Designing a nanobody against a bacterial cytidine deaminase

The target is a bacterial cytidine deaminase, an enzyme that converts cytidine to uridine.

Target sequence: MTSAELIKSGQERLIESATQAINSAYAPYSQFKVGAAVLTSTGEIFAGCNVENASYGLSMCAERNAIANAIIGSAQDTITIKAIAVANSHNVSCSPCGACRQVIWEFGQNAQVIFRGNQGWQTSTIKDLLPEGFSL

Starting nanobody sequence: QVQLQESGGGLVQAGGSLRLSCAASGTISEGVYTGWYRQAPGKQREWVAGIYIDGLTFYADFVKGRFTISRDNAKNTVFLQMNSLKPEDTAVYYCNRRRDGKPAYYGPWGKGTQVTVSS

Modelled complex:
């Protein structure tokens, strides 16, 4: 398999996992289902979905849930996010919110972020999405 | 319960080679990831390499170029070809497998196979 085919296959696998995670979402209030998948430094993929709450401040975004699953599921003490894909049930343009960008930043300041843009899938970096990310 | 059997370990001189095997019972669909891990006495388990059922491979920085992970789909077996072995590669080697996108879980670990590299 060529290098280009390997890179494309990895991105396609990540997008498919994010898309499949949509089906598990709990979004009775907005009807807007979101799935996310993270690719870790070991090449493993973990997914999450949004989980809404009637108290909107308690709703959980898909990205945070995917990262939590990666932490629990990793056989290593620490993980690094190399890429994250975010998909939604309406196939509309939607990038991660600011809170989720900070959560991604915590585990991978060089992470690629793949999301729906106006012309289909768009890839950016977390640095471009959160140029002055918070670090202590 | 899925069962994993590691084999192929042994004693080898530095610079030598070994081929580890990870045989798994049962058949799992696309998206299955198999990883090789190792643990030396007094150290934490560390990831070595991983492979998906479609052949996509990943390697830890410290072993790139010396080890090759591969699979035989007909035998449901994953291999780790270990060349140019060094004493610091001495460890018990384990394999583990998991499915993409599933919630966090511990998959079954194999019993491990001892690799000892003499100087």
């Amino acid at each position: 398999m060529t290098s280009a085919e390997l890179i494309k296959s990895g991105q396609e696998r990540l997008i498919e996992s994010a898309t499949q995670a949509i089906n598990s979402a709990y979004a009775p209030y907005s009807q807007f289902k979101v799935g996310a998948a993270v690719l870790t430094s070991t090449g493993e993929i973990f997914a999450g979905c949004n989980v809404e709450n009637a108290s909107y401040g308690l709703s959980m975004c898909a990205e945070r849930n995917a990262i939590a699953n990666a932490i629990i599921g990793s056989a290593q003490d620490t993980i690094t996010i190399k890429a994250i894909a975010v998909a939604n049930s309406h196939n509309v343009s939607c990038s991660p919110c600011g809170a989720c960008r900070q959560v991604i930043w915590e585990f991978g300041q060089n992470a690629q972020v793949i999301f729906r843009g106006n012309q289909g899938w768009q890839t950016s970096t977390i640095k471009d999405l959160l140029p002055e990310g918070f670090s202590l | 319960q899925v069962q994993l059997q590691e084999s192929g370990g042994g004693l080898v001189q530095a610079g030598g080679s070994l081929r580890l095997s990870c045989a798994a019972s049962g058949t799992i669909s696309e998206g299955v990831y198999t990883g090789w891990y190792r643990q030396a006495p007094g150290k934490q388990r560390e990831w070595v390499a991983g492979i998906y059922i479609d052949g996509l491979t990943f390697y830890a920085d410290f072993v790139k170029g010396r080890f090759t992970i591969s699979r035989d789909n007909a035998k449901n077996t994953v291999f780790l070809q270990m060349n140019s072995l060094k004493p610091e590669d001495t460890a018990v080697y384990y394999c583990n497998r998991r499915r993409d996108g599933k919630p966090a879980y511990y998959g079954p670990w194999g019993k491990g196979t001892q690799v000892t590299v003499s100087s």

The site spans the target's helical Arg13, the stretch from Thr42 to Phe46, and a patch around Gly73 and Ala75. The nanobody meets it with all three CDR loops and some framework residues, numbered sequentially rather than by an antibody scheme. All structures and all verdicts on binding here are computed, not measured. Each mutant is made from the running best, initially the starting design, and compared with it.

Problem: Can I order Gly31→Phe + Gly101→Asn without worrying about losing binding?

Solution: No, binding is predicted to drop, so the starting design stays. Gly31 in CDR1 only grazes target Arg13, while Gly101 in CDR3 makes a backbone-to-backbone hydrogen bond with target Ile45. The mutant has no reliable pose. Replacing glycines adds bulk and restricts the backbone, which these loops may not accommodate here, but neither substitution can be singled out.

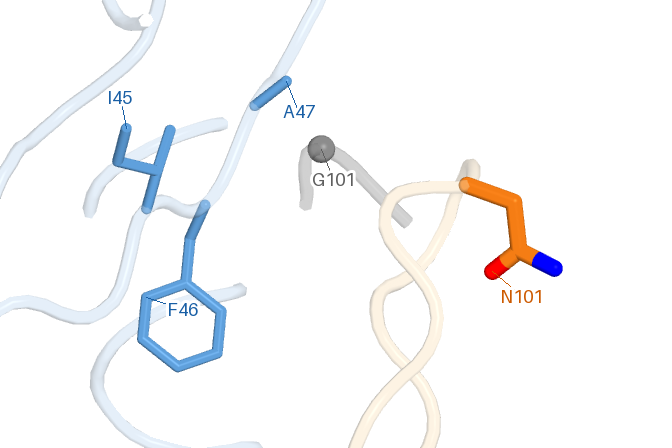
Gly101→Asn overlaid on the earlier pose near Ile45, Phe46 and Ala47, with the old side chain gray, the new one orange and target residues blue. Only one of the repeated predictions is pictured each time, with dashes for its possible hydrogen bonds; the description keeps to bonds found in a majority of the models.

Problem: Consider Tyr33→Leu + Thr57→Ala + Asp100→Pro. Does it raise, lower or preserve predicted binding?

Solution: It raises it, and this becomes the running best. Leu33 in CDR1 still lies against target Gly43 and Glu44 but loses tyrosine's hydrogen bond to the Thr42 backbone. Pro100 gives up aspartate's salt bridge with target Arg13 and its contact with Ile45, and position 57 stays off the target. Binder Phe58 gains target Leu39, but Gly101 loses its backbone bond. These contacts do not explain the gain, though proline may help by stiffening CDR3.

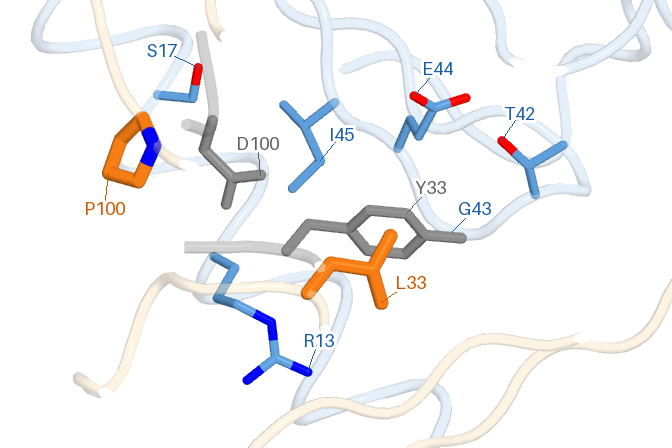
Tyr33→Leu + Asp100→Pro near target Arg13 and Thr42 to Ile45.

Problem: Does the Tyr52→Arg mutant still hold onto the target as well as before?

Solution: No, it is predicted to hold on far less well and is dropped. Tyr52 in CDR2 rests against target Arg13 and hydrogen-bonds to the Gly43 backbone. Arginine leaves no dependable pose, plausibly because it removes the aromatic ring and puts one positive charge beside another.

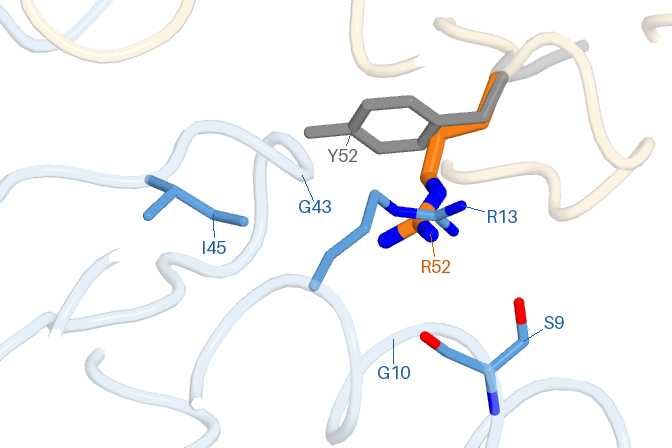
Tyr52→Arg overlaid on the earlier pose near target Arg13 and Gly43.

Problem: Is Arg98→Ile an upgrade?

Solution: No, it is a large predicted downgrade, so Arg98 stays. This CDR3 arginine forms a salt bridge with target Glu44 and a hydrogen bond to the Gly73 backbone. Isoleucine's nonpolar side chain can make neither, which probably explains why the mutant finds no convincing pose.

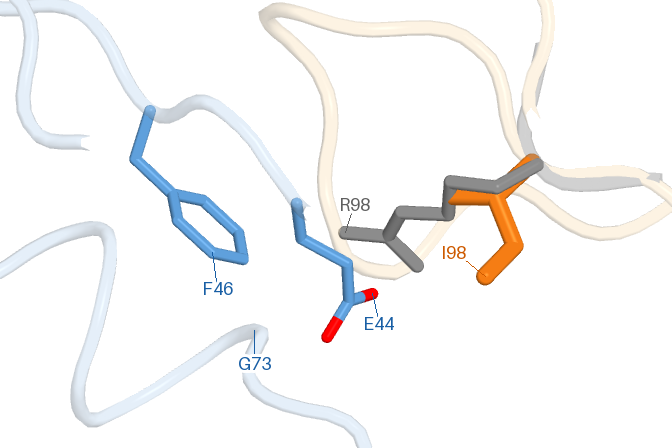
Arg98→Ile overlaid on the earlier pose near target Glu44, Phe46 and Gly73.

Problem: Does Tyr52→Arg + Phe58→Leu retain less affinity than the running best?

Solution: Yes, far less by prediction, and it is discarded. Besides losing Tyr52's hold on target Arg13 and Gly43, it shrinks the CDR2 side chain covering target Leu39, Thr42 and Gly43. No clear pose emerges. Since Tyr52→Arg does that alone, the mutant says little about Leu58.

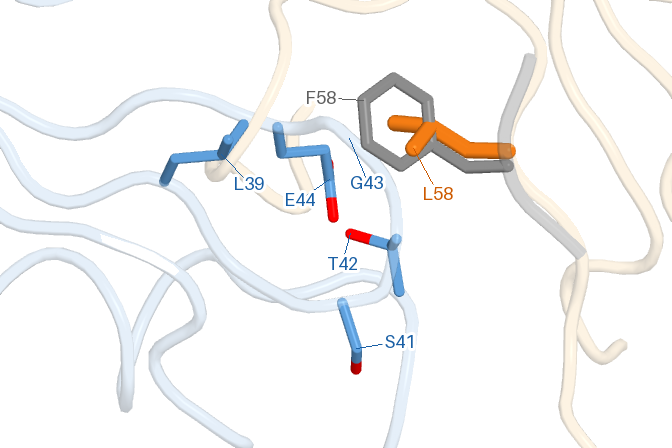
Phe58→Leu overlaid on the earlier pose near target Leu39, Thr42 and Gly43.

Problem: Is the effect of Glu30→Ser on predicted affinity positive, negative or null?

Solution: Positive, and Ser30 is carried forward. Glu30 in CDR1 has no lasting contact, whereas serine brushes target Arg13, and binder Lys102 gains a hydrogen bond to target Ser24. A small, neutral side chain may let the loop sit more comfortably, though the direct contact is too faint to explain much.

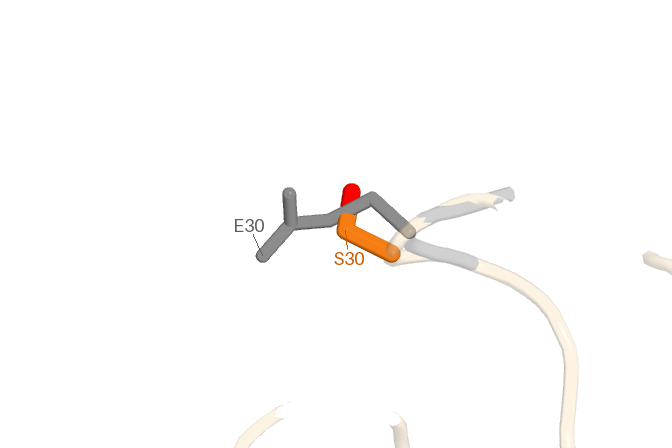
Glu30→Ser, with no target residue close enough to be drawn.

Problem: Can I order Leu56→Ala + Tyr106→Phe without worrying about losing binding?

Solution: Yes, predicted binding holds about steady, though the running best stays. Leu56 in CDR2 only skims target Leu6, Gly10 and Arg13, and alanine still skims Leu6 and Arg13. Phe106 in CDR3 loses tyrosine's faint contact with target Glu44 and Ala75. Neither original side chain seems to contribute much in this pose.

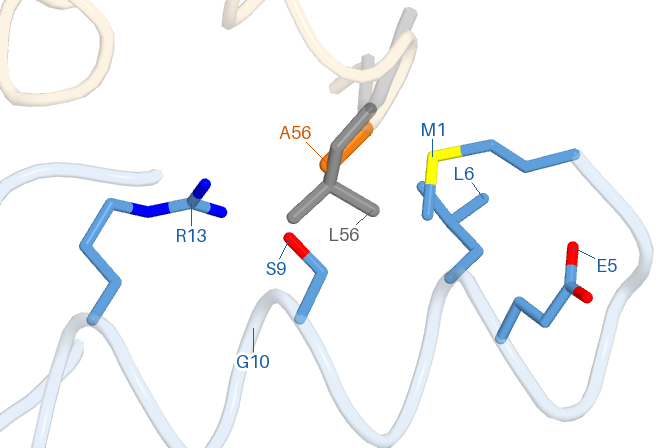
Leu56→Ala near target Leu6, Gly10 and Arg13.

Problem: Consider Gly31→Phe + Ile53→Val + Leu56→Glu + Ala57→Thr. Does it raise, lower or preserve predicted binding?

Solution: It raises it, and all four are kept. The pose shifts. Phe31 lies against target Lys8, Arg13 and Glu16, where glycine had no stable contact. In CDR2, Val53 newly meets target Ile7, Glu56 turns a glancing contact into a salt bridge with Arg13, and Thr57 remains off the target. Binder Pro100 and Gly101 engage target Ile45, while hydrogen bonds to target Ser9 and Ser24 disappear. Added nonpolar contact and charge pairing could both help, but their shares are unknown.

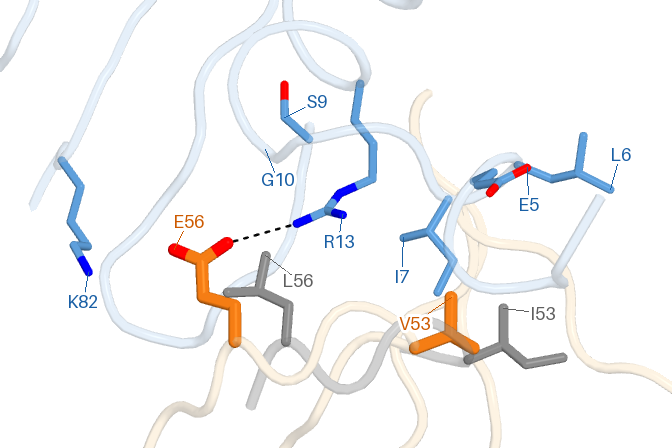
Leu56→Glu + Ile53→Val near target Ile7, Arg13 and Lys82.

Problem: Does the Gly101→Asn + Lys102→Gln mutant still hold onto the target as well as before?

Solution: Yes, and even better by prediction, making it the running best. Asn101 keeps the backbone bond to target Ile45, adds contact with Phe46 and Ala47, and hydrogen-bonds to the Ala47 backbone, a natural partner for an amide. Gln102 grazes target Phe46 and Gly73, where lysine had no steady partner, and binder Ala104 gains a backbone bond with Gly73. Phe31 and Asn101 fare poorly together in the starting design, so their value apparently depends on the surrounding residues.

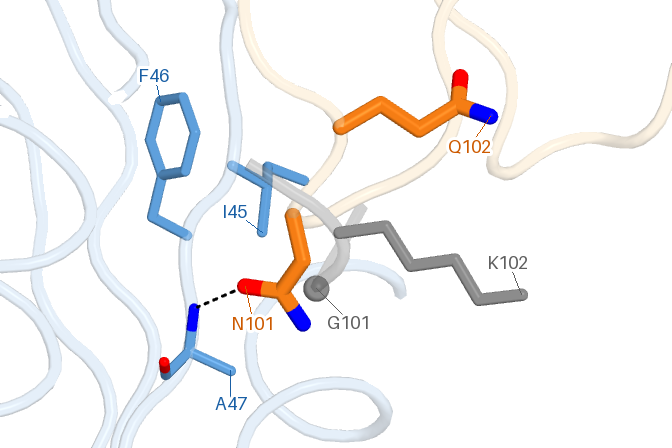
Gly101→Asn + Lys102→Gln near target Ile45, Phe46 and Ala47.

Problem: Is Glu56→Leu an upgrade?

Solution: No, it is a large predicted downgrade, and Glu56 stays. Leucine cannot form the salt bridge with target Arg13, and no trustworthy pose remains. Leucine and alanine are both tolerated here in earlier designs, so it is probably the shifted pose that relies on this charge.

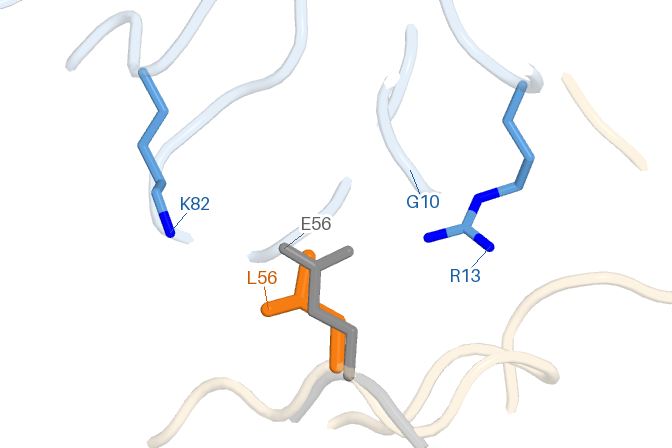
Glu56→Leu overlaid on the earlier pose near target Gly10, Arg13 and Lys82.

Problem: Does Glu56→Val + Phe58→Leu + Tyr105→Gly retain less affinity than the running best?

Solution: Yes, it is expected to retain far less and is set aside. It removes the acid paired with target Arg13, the ring over target Thr42 and Gly43, and a CDR3 tyrosine that touches target Ala75 and hydrogen-bonds to its backbone. The pose becomes uncertain. Losing Glu56 may suffice, so the other substitutions cannot be judged.

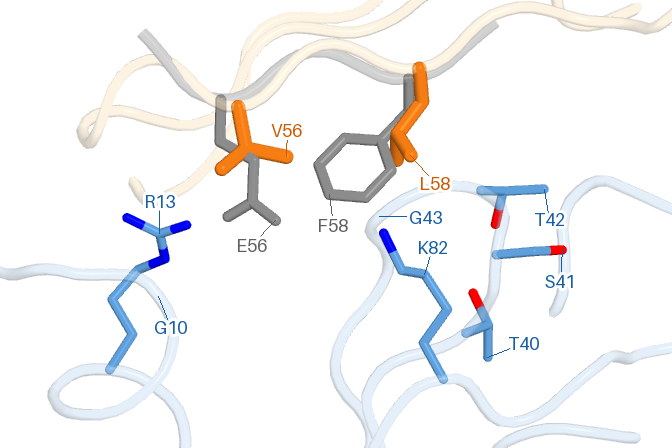
Phe58→Leu + Glu56→Val overlaid on the earlier pose near target Arg13, Thr42, Gly43 and Lys82.

Problem: Is the effect of Phe31→Val + Tyr52→Val + Asp54→Ala + Asn101→Lys on predicted affinity positive, negative or null?

Solution: Strongly negative, and none is kept. Phe31 and Tyr52 both lean on target Arg13, and Asp54 in CDR2 forms a salt bridge with it. Small nonpolar replacements strip away those rings and that charge, while lysine displaces the amide bonded to target Ala47. Any of these could account for the lack of a credible pose.

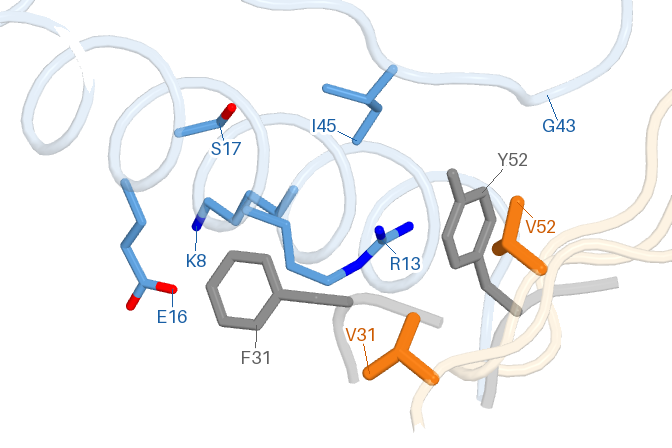
Tyr52→Val + Phe31→Val near target Lys8, Arg13, Glu16 and Gly43.

Problem: Can I order Ser30→Gln + Pro100→Met without worrying about losing binding?

Solution: No, binding likely drops according to the model, so the running best stands. Ser30 touches target Lys8 and hydrogen-bonds to its backbone, and glutamine does neither. Neighboring Phe31 also loses target Lys8, Arg13 and Glu16. Met100 meets target Ile45 just as proline does. Despite new contacts with target Gly43, Gly73 and Ala75, the release of CDR1 seems the likelier cost.

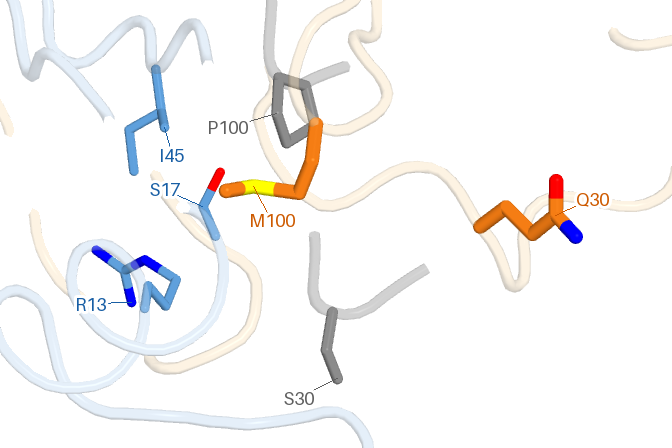
Ser30→Gln + Pro100→Met near target Arg13, Ser17 and Ile45, with the old binder overlaid on the new pose.

Problem: Consider Tyr106→Asp + Gly107→Ala. Does it raise, lower or preserve predicted binding?

Solution: It raises it, and both are carried forward. Neither CDR3 position has a stable target contact before or after. Elsewhere, the binder's Ser30 backbone gains a hydrogen bond to target Arg13, Tyr52 settles against target Gly43, and Pro103 against target Gly73. The benefit is presumably indirect, perhaps through the shape of CDR3.

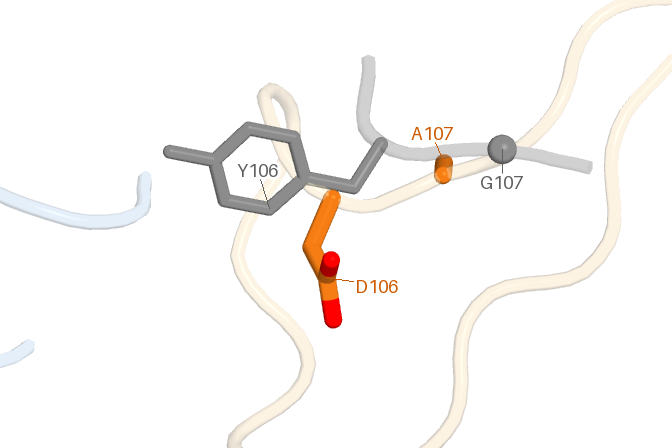
Tyr106→Asp + Gly107→Ala, with no target residue near enough to be drawn.

Problem: Does the Ser30→Glu + Leu33→Tyr + Val53→Ile + Gln102→Lys mutant still hold onto the target as well as before?

Solution: No, its predicted hold is far weaker, and it is dropped. All four restore starting residues, and the pose shifts. Tyr33 regains its hydrogen bond to target Thr42, but Glu30 loses target Leu6, Lys8 and Arg13, Ile53 loses Ile7, and Lys102 loses its light touch on Phe46 and Gly73. The binder's Glu56 salt bridge with target Lys82 and Asn101 backbone bond with target Ile45 also go. Larger side chains at 30, 33 and 53 may not fit the running best's pose.

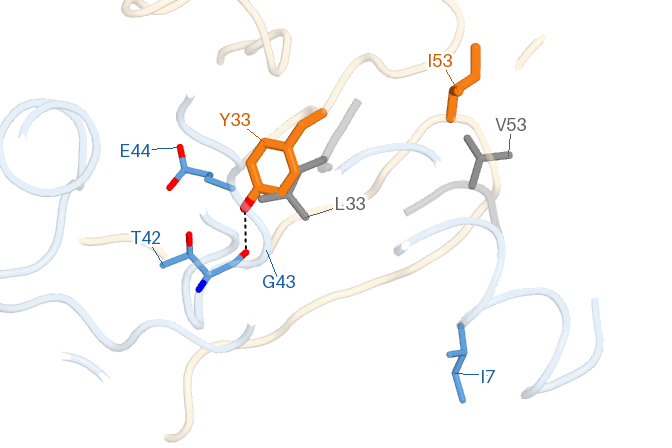
Leu33→Tyr + Val53→Ile near target Ile7, Thr42, Gly43 and Glu44.

Problem: Is Leu33→Asn + Pro103→Phe an upgrade?

Solution: No, it is a large computed downgrade and is not kept. Polar Asn33 loses leucine's contact with target Gly43 and Glu44, and bulky Phe103 loses proline's contact with target Gly73. The pose moves, costing binder Ser30, Phe31 and Val53 contacts with target Arg13, Lys8 and Ile7, respectively. Either substitution might disturb the close fit.

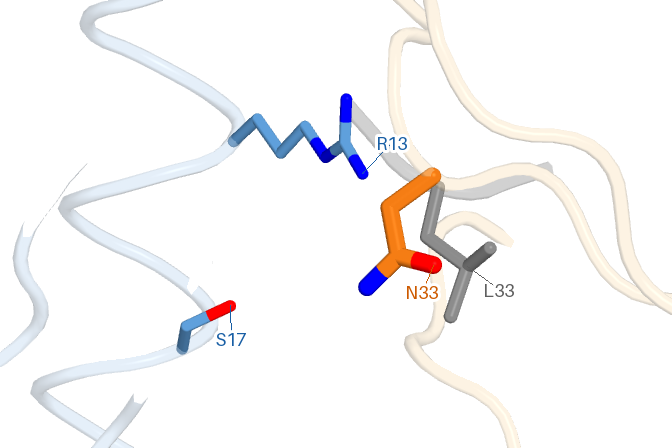
Leu33→Asn near target Arg13 and Ser17, with the old binder overlaid on the new pose.

Problem: Does Glu56→Tyr + Arg98→His retain less affinity than the running best?

Solution: Yes, far less by prediction, so the running best is unchanged. Tyrosine lacks the charge that pairs Glu56 with target Arg13 and Lys82. Histidine, shorter than arginine and mostly neutral, is poorly suited to bridging target Glu44 and Gly73. No firm pose results, consistent with the single substitutions at both positions.

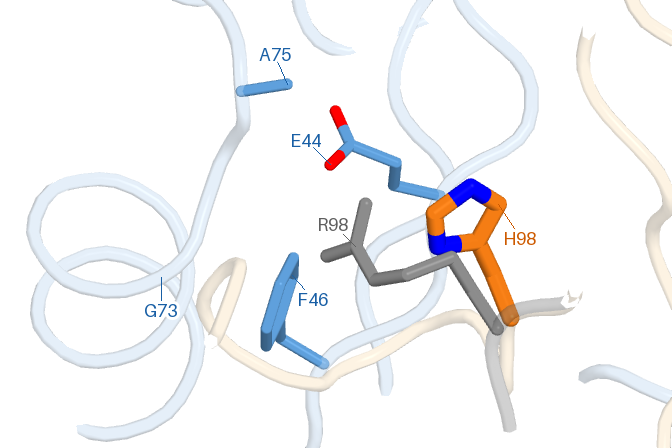
Arg98→His overlaid on the earlier pose near target Glu44, Phe46, Gly73 and Ala75.

The overall best is the design that adds Tyr106→Asp + Gly107→Ala. It is predicted to bind far better than the start, with a confidently modelled interface.

Final sequence: QVQLQESGGGLVQAGGSLRLSCAASGTISSFVLTGWYRQAPGKQREWVAGIYVDGETFYADFVKGRFTISRDNAKNTVFLQMNSLKPEDTAVYYCNRRRPNQPAYDAPWGKGTQVTVSS

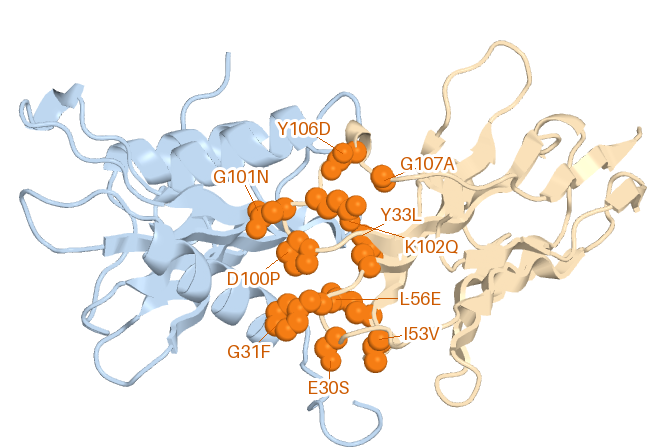
The final complex, with the target pale blue, the binder pale orange and side chains that differ from the start as orange spheres.

The predictions favor a binder that surrounds target Arg13 with rings and acids: Phe31, Tyr52, Asp54 and Glu56, the last also reaching target Lys82. They also favor Arg98, a long positive side chain linking target Glu44 and the Gly73 backbone. Single substitutions give the firmest support to Tyr52, Glu56, Arg98 and a small serine at 30.

With less certainty, they favor nonpolar Leu33, Val53 and Phe58 against target Ile7 and Thr42 to Glu44, an amide at 101 for the target's Ala47 backbone, and compact Pro103 beside target Gly73. Asp106 and Ala107 appear to help as a pair from outside the interface.

In this pose, the predictions argue against arginine at 52, losing the charge at 56 or 98, and longer side chains at 30. Changes that pull CDR1 away from target Lys8 and Arg13 also look costly, even when new contacts appear elsewhere.